Nanobody mutations at the surface of a YopX family protein

The target was a YopX family protein from Exiguobacterium, possibly a single domain of it. The site lay across several strands and their neighbouring loops, mixing nonpolar and polar side chains. Every structure here was a model, and every binding outcome a prediction drawn from such models rather than a measurement.

Target sequence: MNDISFRAWHNEREWMYEVTSINLKTGTLAIEYDEMSERVPMKDVTLLPFTGLYDTRGRRIYVRDIVECVYEPWDTPTIDQVHMNGGRILYGNCIAAHVFNSHEFVHVIGNALEHPERLNKNKDDEVKRHCGVCHEITLNQDWCDKCLRHSEEMRAEIQRRKAEKQKRREGRSSG

Starting nanobody sequence: DVQLQASGGGSVQAGGSLRLSCVASQNISNFNWLGWYRQVPGSQRERVALILIGGILYAGSVEGRFTISRDNAKNSIYLQMNNLKPEDSAVYYCRASDKNDYWGQGTQVTVSS

Backbone model:
């Protein structure tokens, strides 16, 4: 777990590189592709840290990686990206470690910067997700209705009871 | 609209082999997930084999005996079933999935002891 690793997406070149060094004092980093190495300004790249998580083949999972998962025998496979939000490493809207430790198939299939089209396949349709709290399947929303009700109404409703269920609206709910 | 036509089922003695085929009405390279499922009456449909973007996943009960494959030129998905057992008896359904989920009509496999 002391393994520190990065990949770098060069914004103008639109190409993914391995990172071999970072110099915080000069604001530069060494990038490598196919044994060719050069130093570039950090401003020129999007830096993608290793998450500390591995897929089921033992490959490192980096921030913005697109991961394909199968959780239960009857579940439709899922495809989503790994990202950081609020100090957590998430897979879609779920804690990534919970998903990846419980899934029988977890494979990195790309990165959202290199392969944005793999995420877009699900944008216009109903998307099954795992709730970020209880891991039940939800449609087009981050938390299931139960967990959302608990979160939104707990402070006000524990004394009074009853939280309203919140159903994600199909296809139109822009946050 | 995508249609899937499953075939190749039949009756066979335990230890035998069958090869299932599923022909799609559209180019199967457009689908993220291709698979075979099976169902015994009164039970839930269960996953047998699934071709994913990142690899192939088999049910533990069939691993080593069954092989899923695809032929994009023929728009076909196959399931080679070897060393069949009576518990493999079921209706087998092919599946193709991208944004939408499409199922074949099923083909009966019956394995007698």
């Amino acid at each position: 777990m002391n393994d520190i690793s990065f990949r770098a997406w060069h914004n103008e070149r639109e190409w993914m590189y391995e990172v071999t060094s970072i110099n915080l004092k000069t604001g530069t980093l060494a990038i490598e592709y196919d044994e060719m190495s050069e130093r570039v300004p950090m401003k020129d790249v999007t830096l993608l840290p290793f998450t500390g998580l591995y897929d089921t083949r033992g490959r490192r999972i980096y921030v913005r990686d697109i991961v394909e998962c199968v959780y239960e025998p009857w579940d439709t496979p899922t495809i989503d990206q790994v990202h950081m939000n609020g100090g957590r490493i998430l897979y879609g809207n779920c804690i990534a470690a919970h998903v990846f430790n419980s899934h029988e198939f977890v494979h990195v299939i790309g990165n959202a910067l290199e392969h944005p089209e793999r995420l877009n396949k699900n944008k216009d349709d109903e998307v099954k997700r795992h709730c970020g709290v209880c891991h039940e399947i939800t449609l087009n929303q981050d938390w299931c209705d139960k967990c959302l009700r608990h979160s939104e109404e707990m402070r006000a409703e524990i004394q009074r009871r009853k939280a309203e269920k919140q159903k994600r609206r199909e296809g139109r709910s822009s946050g | 609209d995508v249609q899937l036509q499953a075939s190749g089922g039949g009756s066979v003695q335990a230890g035998g082999s069958l090869r299932l085929s599923c022909v799609a009405s559209q180019n199967i390279s457009n689908f993220n997930w291709l698979g075979w499922y099976r169902q015994v009456p009164g039970s839930q449909r269960e996953r047998v084999a699934l071709i994913l973007i990142g690899g192939i996943l088999y049910a533990g009960s069939v691993e080593g005996r069954f092989t899923i494959s695809r032929d994009n030129a023929k728009n076909s998905i196959y399931l080679q079933m070897n060393n069949l057992k009576p518990e493999d008896s079921a209706v087998y359904y092919c599946r193709a999935s991208d944004k939408n989920d499409y199922w074949g009509q099923g083909t009966q496999v019956t394995v007698s002891s």

Residues were numbered sequentially along each chain, not by an antibody scheme. At the start, the binder's CDR2 loop lay against the target's strands: Leu52 and Leu57 covered Val70, while the backbone of Ile53 and Gly54 hydrogen-bonded to Glu68. The binder's Trp33 rested on Pro77 and Ile79, and its Arg47 formed a salt bridge with Glu104. Each trial mutated the best design so far and was compared with it.

Trial 1 combined I53Y and G54M in CDR2, and computed binding went down sharply. Ile53 had packed on the target's Glu68 and Ile109, and Gly54 had made backbone hydrogen bonds to Glu68 and His107. The variant had no reliable docking position, perhaps because the added bulk kept the loop from approaching closely.

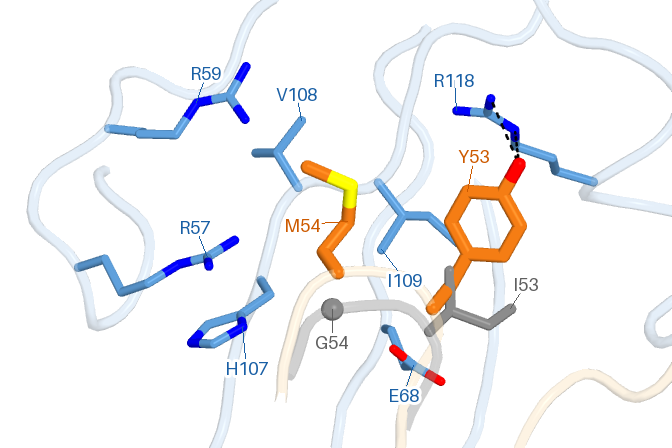
I53Y and G54M near the target's Glu68, His107 and Ile109, with old side chains gray, new ones orange and target residues blue. Dashes in these pictures mark polar contacts in a single prediction; a bond that most other predictions lack is treated as absent in the text.

Trial 2 made K99S in CDR3, which was predicted to impair binding. Lys99 had only grazed the target's Lys121 and Asp124, yet the serine variant could not be placed confidently. Such faint contacts did not explain the loss.

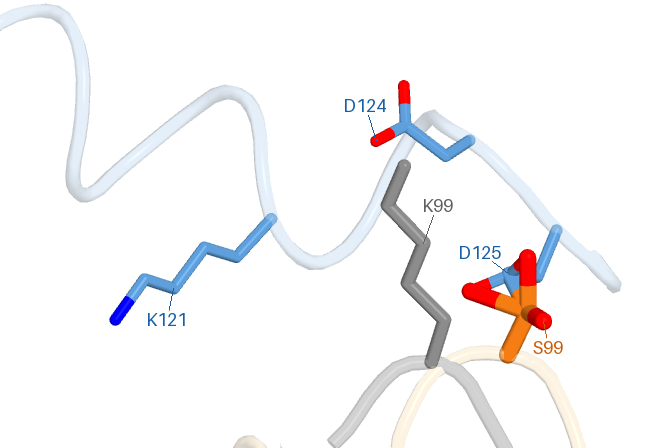
K99S near the target's Lys121 and Asp124.

In trial 3, L52R with L57K scored far below the starting design. Between them, these CDR2 leucines had covered the target's Val70, Pro77 and Phe105. No dependable complex emerged, plausibly because burying charges against a nonpolar patch is costly.

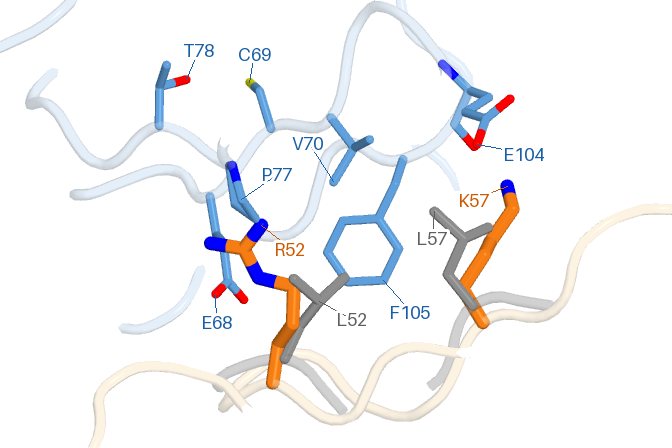
L52R and L57K near the target's Val70, Pro77 and Phe105.

Trial 4 brought together I53V, L57P and K99L, and the variant was expected to be a much weaker binder. Its placement was uncertain. Valine shortened the side chain facing the target's Ile109, and proline constrained the backbone where leucine had met Val70, but no single mutation could be blamed.

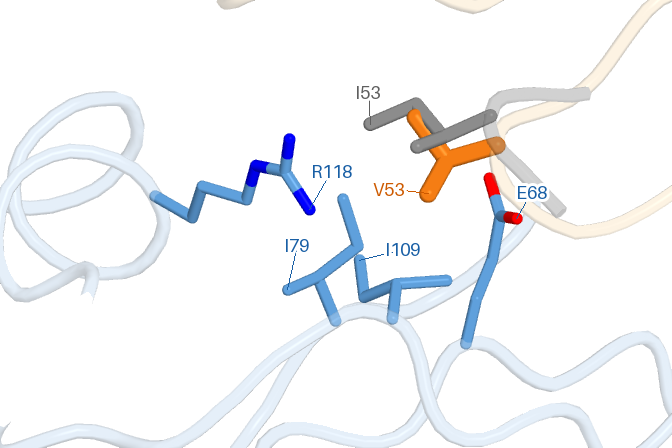
I53V near the target's Glu68, Ile79 and Ile109.

Trial 5 tested G55A alone, and computed binding fell steeply. Gly55, in CDR2, had just brushed the target's Phe105 and His107, but adding a methyl group left no convincing pose. The loop may have needed a backbone conformation that glycine adopts more easily than other residues.

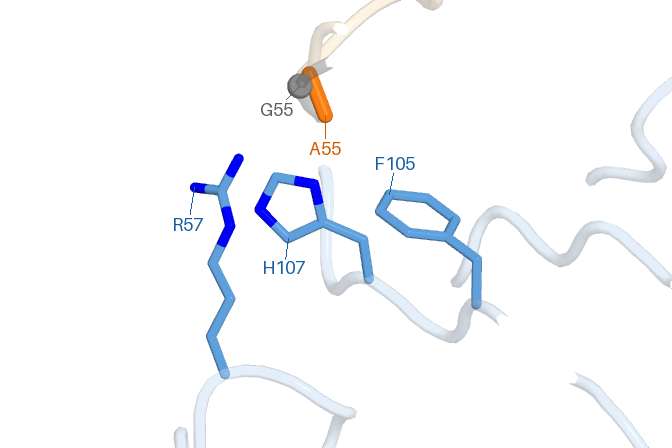
G55A near the target's Phe105 and His107.

With N32S in CDR1, trial 6 left predicted binding about unchanged. Asn32 had hydrogen-bonded to the target's Lys121, whereas serine found no lasting partner. The binder's Trp33 also lost its bond to Glu68, while its Leu57 gained packing on Phe105. The Lys121 bond appeared dispensable, and the starting design was kept.

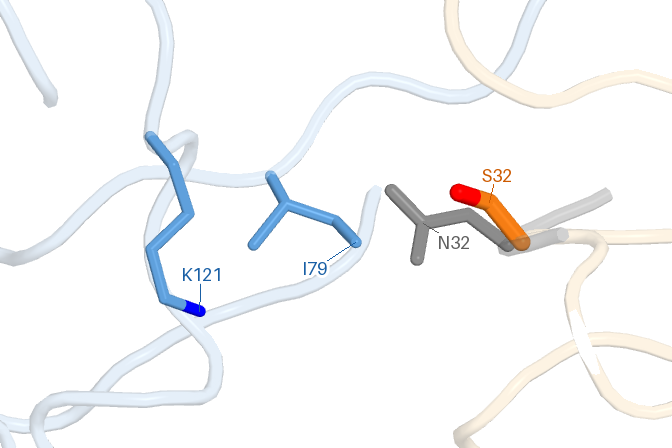
N32S near the target's Ile79 and Lys121.

Trial 7 paired L52N with K99H and was predicted to bind far more weakly, with no settled pose. Leu52 had packed on the target's Glu68, Val70, Pro77 and Phe105. Polar asparagine probably suited this mostly greasy surface poorly, although the CDR3 mutation may have contributed.

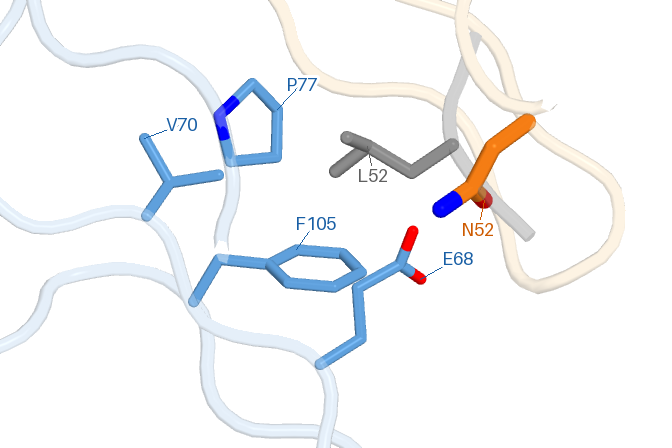
L52N near the target's Val70, Pro77 and Phe105.

In trial 8, L52N, I53K and G54A together scored far below the starting design. They altered the stretch that had packed on the target's Val70 and Ile109 and hydrogen-bonded to Glu68 and His107. No trustworthy pose remained, possibly because so much nonpolar surface was gone.

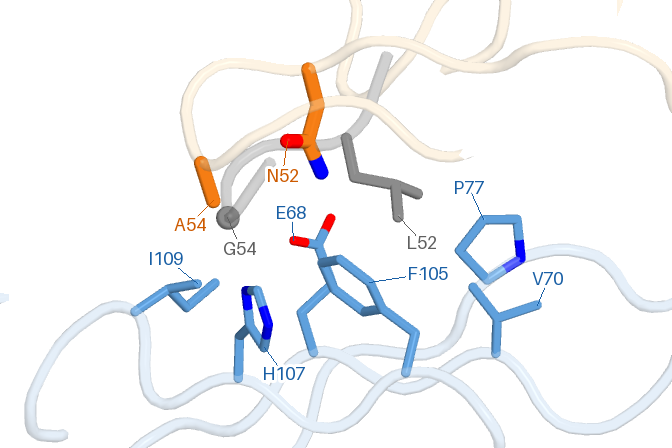
L52N and G54A near the target's Glu68, Val70, Phe105 and His107.

Trial 9 made R95Y in CDR3, and computed binding went up. Arginine had hydrogen-bonded to the target's Thr76; tyrosine packed on both Thr76 and Pro77, suggesting that this loop preferred a flat ring to a flexible, charged chain. The pose shifted, bringing the binder's Trp33 onto Thr78, Glu46 onto Pro73 and Arg47 onto Val70, while Leu57 left Glu104. This became the best design so far.

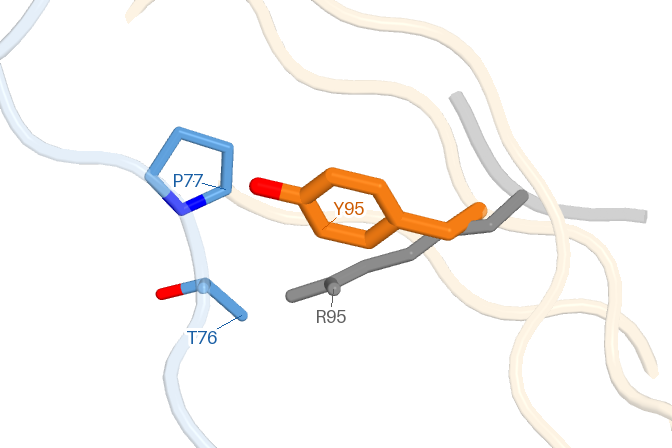
R95Y near the target's Thr76 and Pro77.

Trial 10 added N32D and G54E, which were predicted to impair binding severely. Asn32 had no persistent contact by then, but Gly54 still bonded to the target's Glu68 and His107. The variant could not be docked with confidence, and repulsion between the new glutamate and Glu68 was one plausible cause.

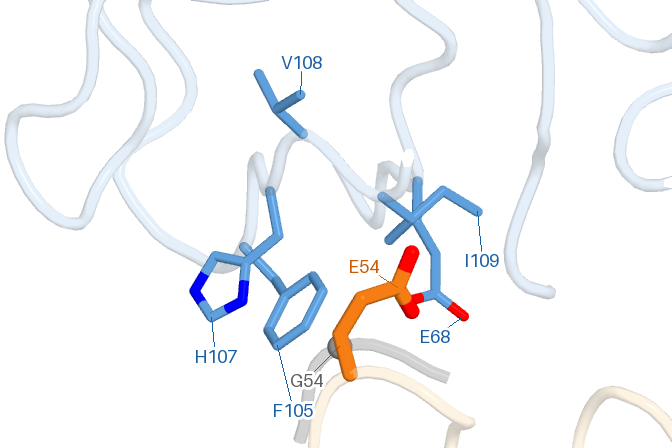
G54E near the target's Glu68 and His107.

For trial 11, W33F with G54A, computed binding dropped a long way. Phenylalanine kept the CDR1 packing on the target's Pro77, Thr78 and Ile79, but lacked the ring NH that let tryptophan hydrogen-bond to Glu68. Alanine kept the backbone bond to Glu68 but merely packed on His107 and Phe105. Either lost hydrogen bond might have mattered.

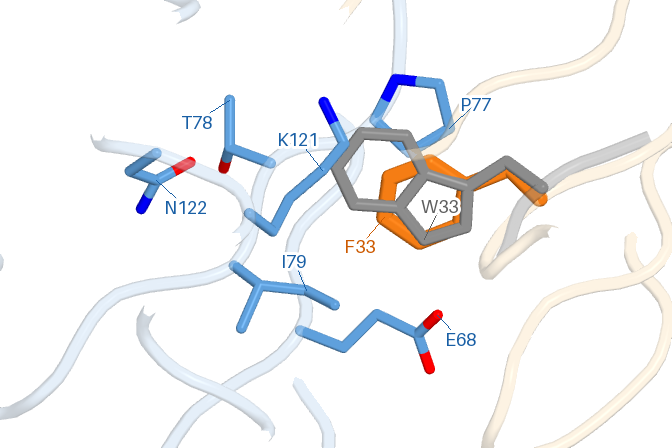
W33F near the target's Glu68, Pro77, Thr78 and Ile79.

Trial 12 combined G54S, K99S and N100Y, and the variant was predicted to bind more tightly. Ser54 preserved the backbone bonds to the target's Glu68 and His107 and added side-chain hydrogen bonds to both, although the binder's Ile53 lost its packing on Ile109. Ser99 only skimmed the target's Asn122, and position 100 had no stable contact before or after. The small hydroxyl at position 54 was the likeliest explanation, but it was not tested alone. All three mutations were carried forward, including K99S, which had been unfavorable by itself.

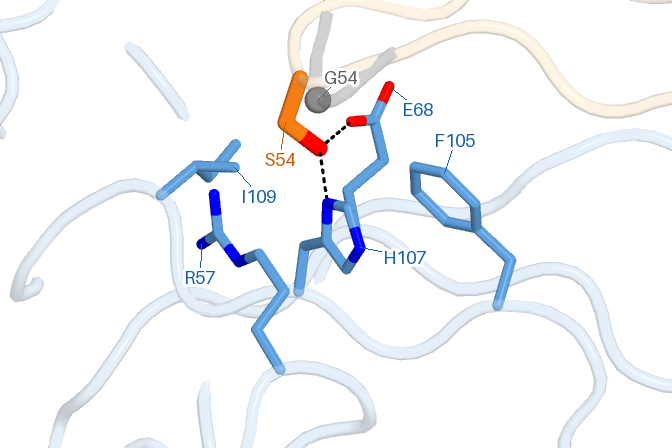
G54S near the target's Glu68 and His107.

Trial 13 made S54D alone and scored far below the best design so far. Serine's hydrogen bonds to the target's Glu68 and His107 gave way to an unresolved pose. Aspartate cannot normally donate a side-chain hydrogen bond, and its charge probably repelled Glu68.

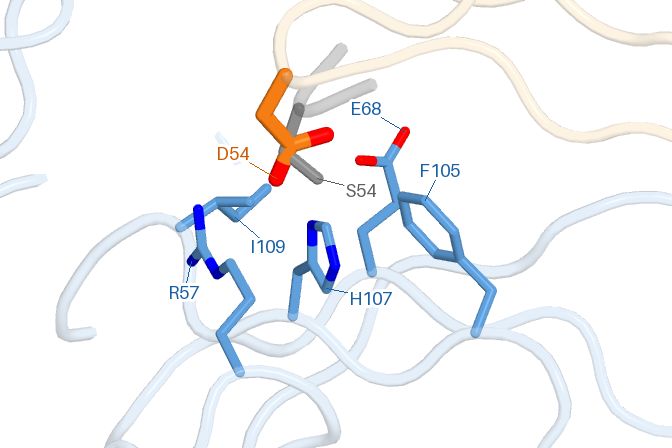
S54D near the target's Glu68 and His107.

Trial 14 introduced S29R, N32S and L57I, giving what was expected to be a much weaker binder. Position 29 had no firm contact either way, and Ser32 lost asparagine's bond to the backbone of the target's Lys121. Ile57 kept Phe105 but no longer reached Val70, and in the shifted pose the binder's Leu52 also left Val70 and its Glu46 left Pro73. Since N32S had been neutral earlier, uncovering Val70 was a reasonable suspect.

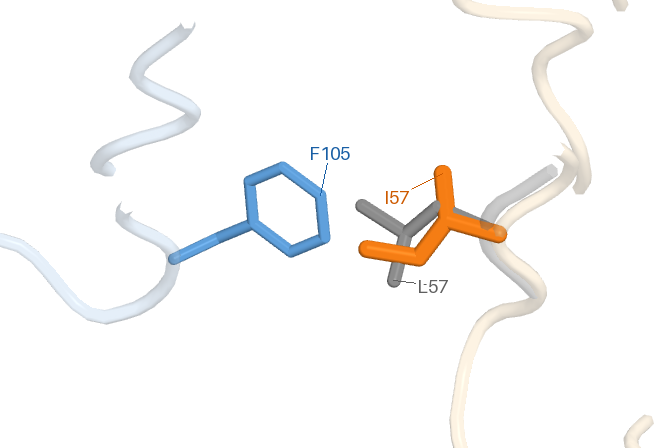
L57I near the target's Phe105.

In trial 15, S97G and D98K in CDR3 were predicted to improve binding. Position 97 made no regular contact in either form. Asp98 had lightly touched the target's Asn122, whereas Lys98 made a backbone hydrogen bond to Asn120. The gain may therefore have come from loop positioning rather than from lysine's charge. Both mutations were retained.

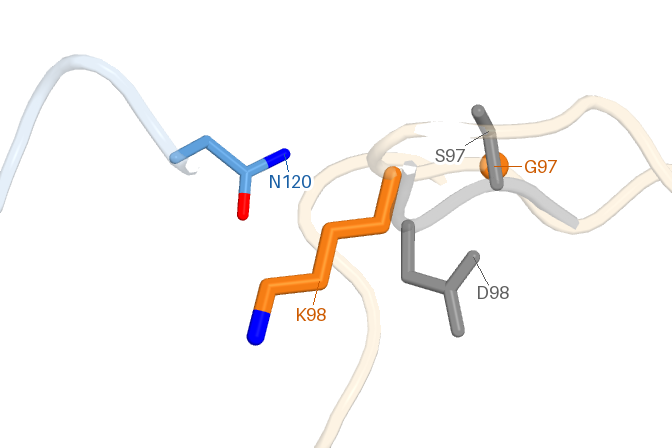
S97G and D98K near the target's Asn120.

Trial 16 tried Y95F with Y100W, and computed binding held roughly level. Phe95 packed on the target's Thr76 and Pro77 as tyrosine had, suggesting that the ring mattered more than the hydroxyl. Trp100 reached the target's Glu126 and Leu139, where tyrosine had made no consistent contact, without a net benefit. Neither mutation was kept.

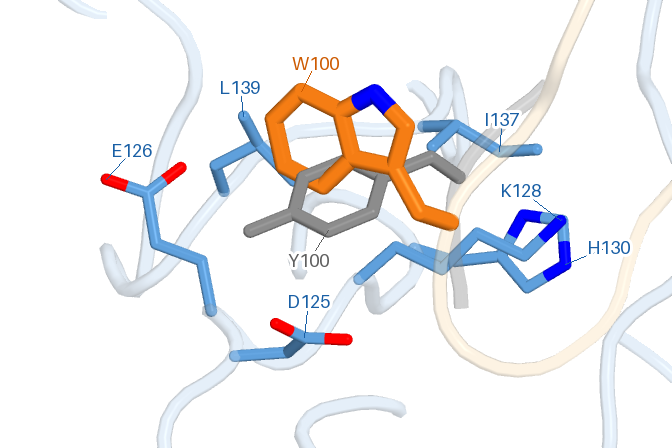
Y100W near the target's Glu126 and Leu139.

With S54K and Y100L, trial 17 was predicted to bind much more weakly and gave no credible pose. Tyr100 had lacked a steady partner, so suspicion fell on losing Ser54's bonds to the target's Glu68 and His107. Lysine could in principle pair with glutamate, but was probably too long here.

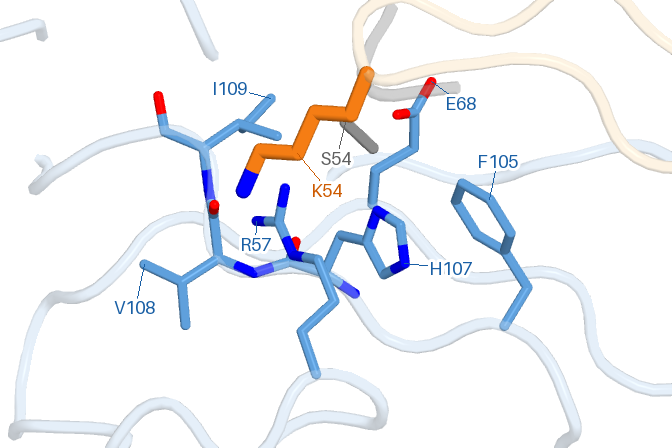
S54K near the target's Glu68 and His107.

Trial 18 paired S54K with Y100K, and computed binding again went far down. Once more the binder lost Ser54 and could not be positioned reliably. A similar result with a different residue at position 100 pointed toward Lys54, without isolating it.

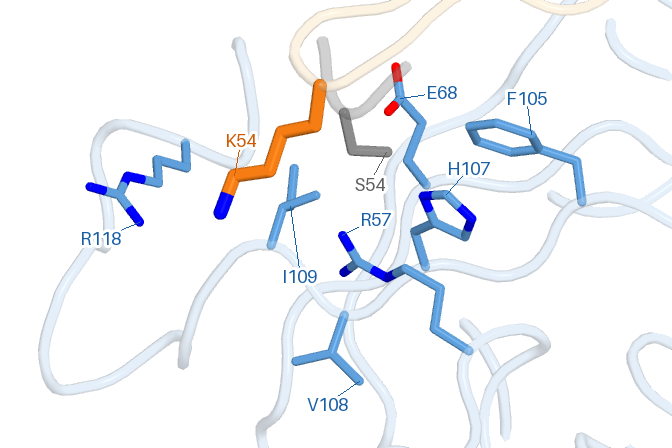
S54K near the target's Glu68, His107 and Ile109.

The best design overall came from trial 15 and carried G54S, R95Y, S97G, D98K, K99S and N100Y. It was predicted to bind far more tightly than the start, with a confidently modelled interface.

Final nanobody sequence: DVQLQASGGGSVQAGGSLRLSCVASQNISNFNWLGWYRQVPGSQRERVALILISGILYAGSVEGRFTISRDNAKNSIYLQMNNLKPEDSAVYYCYAGKSYDYWGQGTQVTVSS

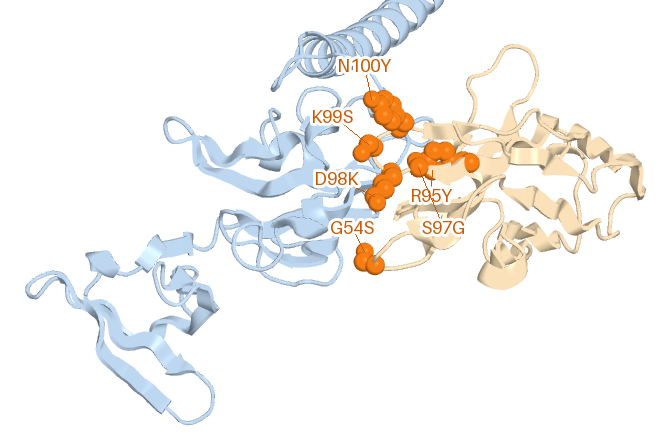
The final complex, with the target pale blue, the binder pale orange and side chains that differ from the start as orange spheres.

The predictions favored a closely fitting CDR2. Leucines at binder positions 52 and 57 covered the target's Val70 and Phe105, the backbone at 53 and 54 bonded to Glu68, and a small serine at 54 engaged both Glu68 and His107. Glycine was preferred to alanine at 55. Around the target's Thr76 and Pro77, the models favored aromatic rings: tyrosine or phenylalanine at binder position 95, and Trp33, which also bonded to Glu68. The binder's Tyr37, Asp101 and Trp103 supported that loop, its Arg47 paired with Glu104, and its Asn32 and Lys98 backbone reached Asn120. The predictions argued against long or charged side chains at 54, polar replacements for the CDR2 leucines, and changes that left the target's Val70 uncovered.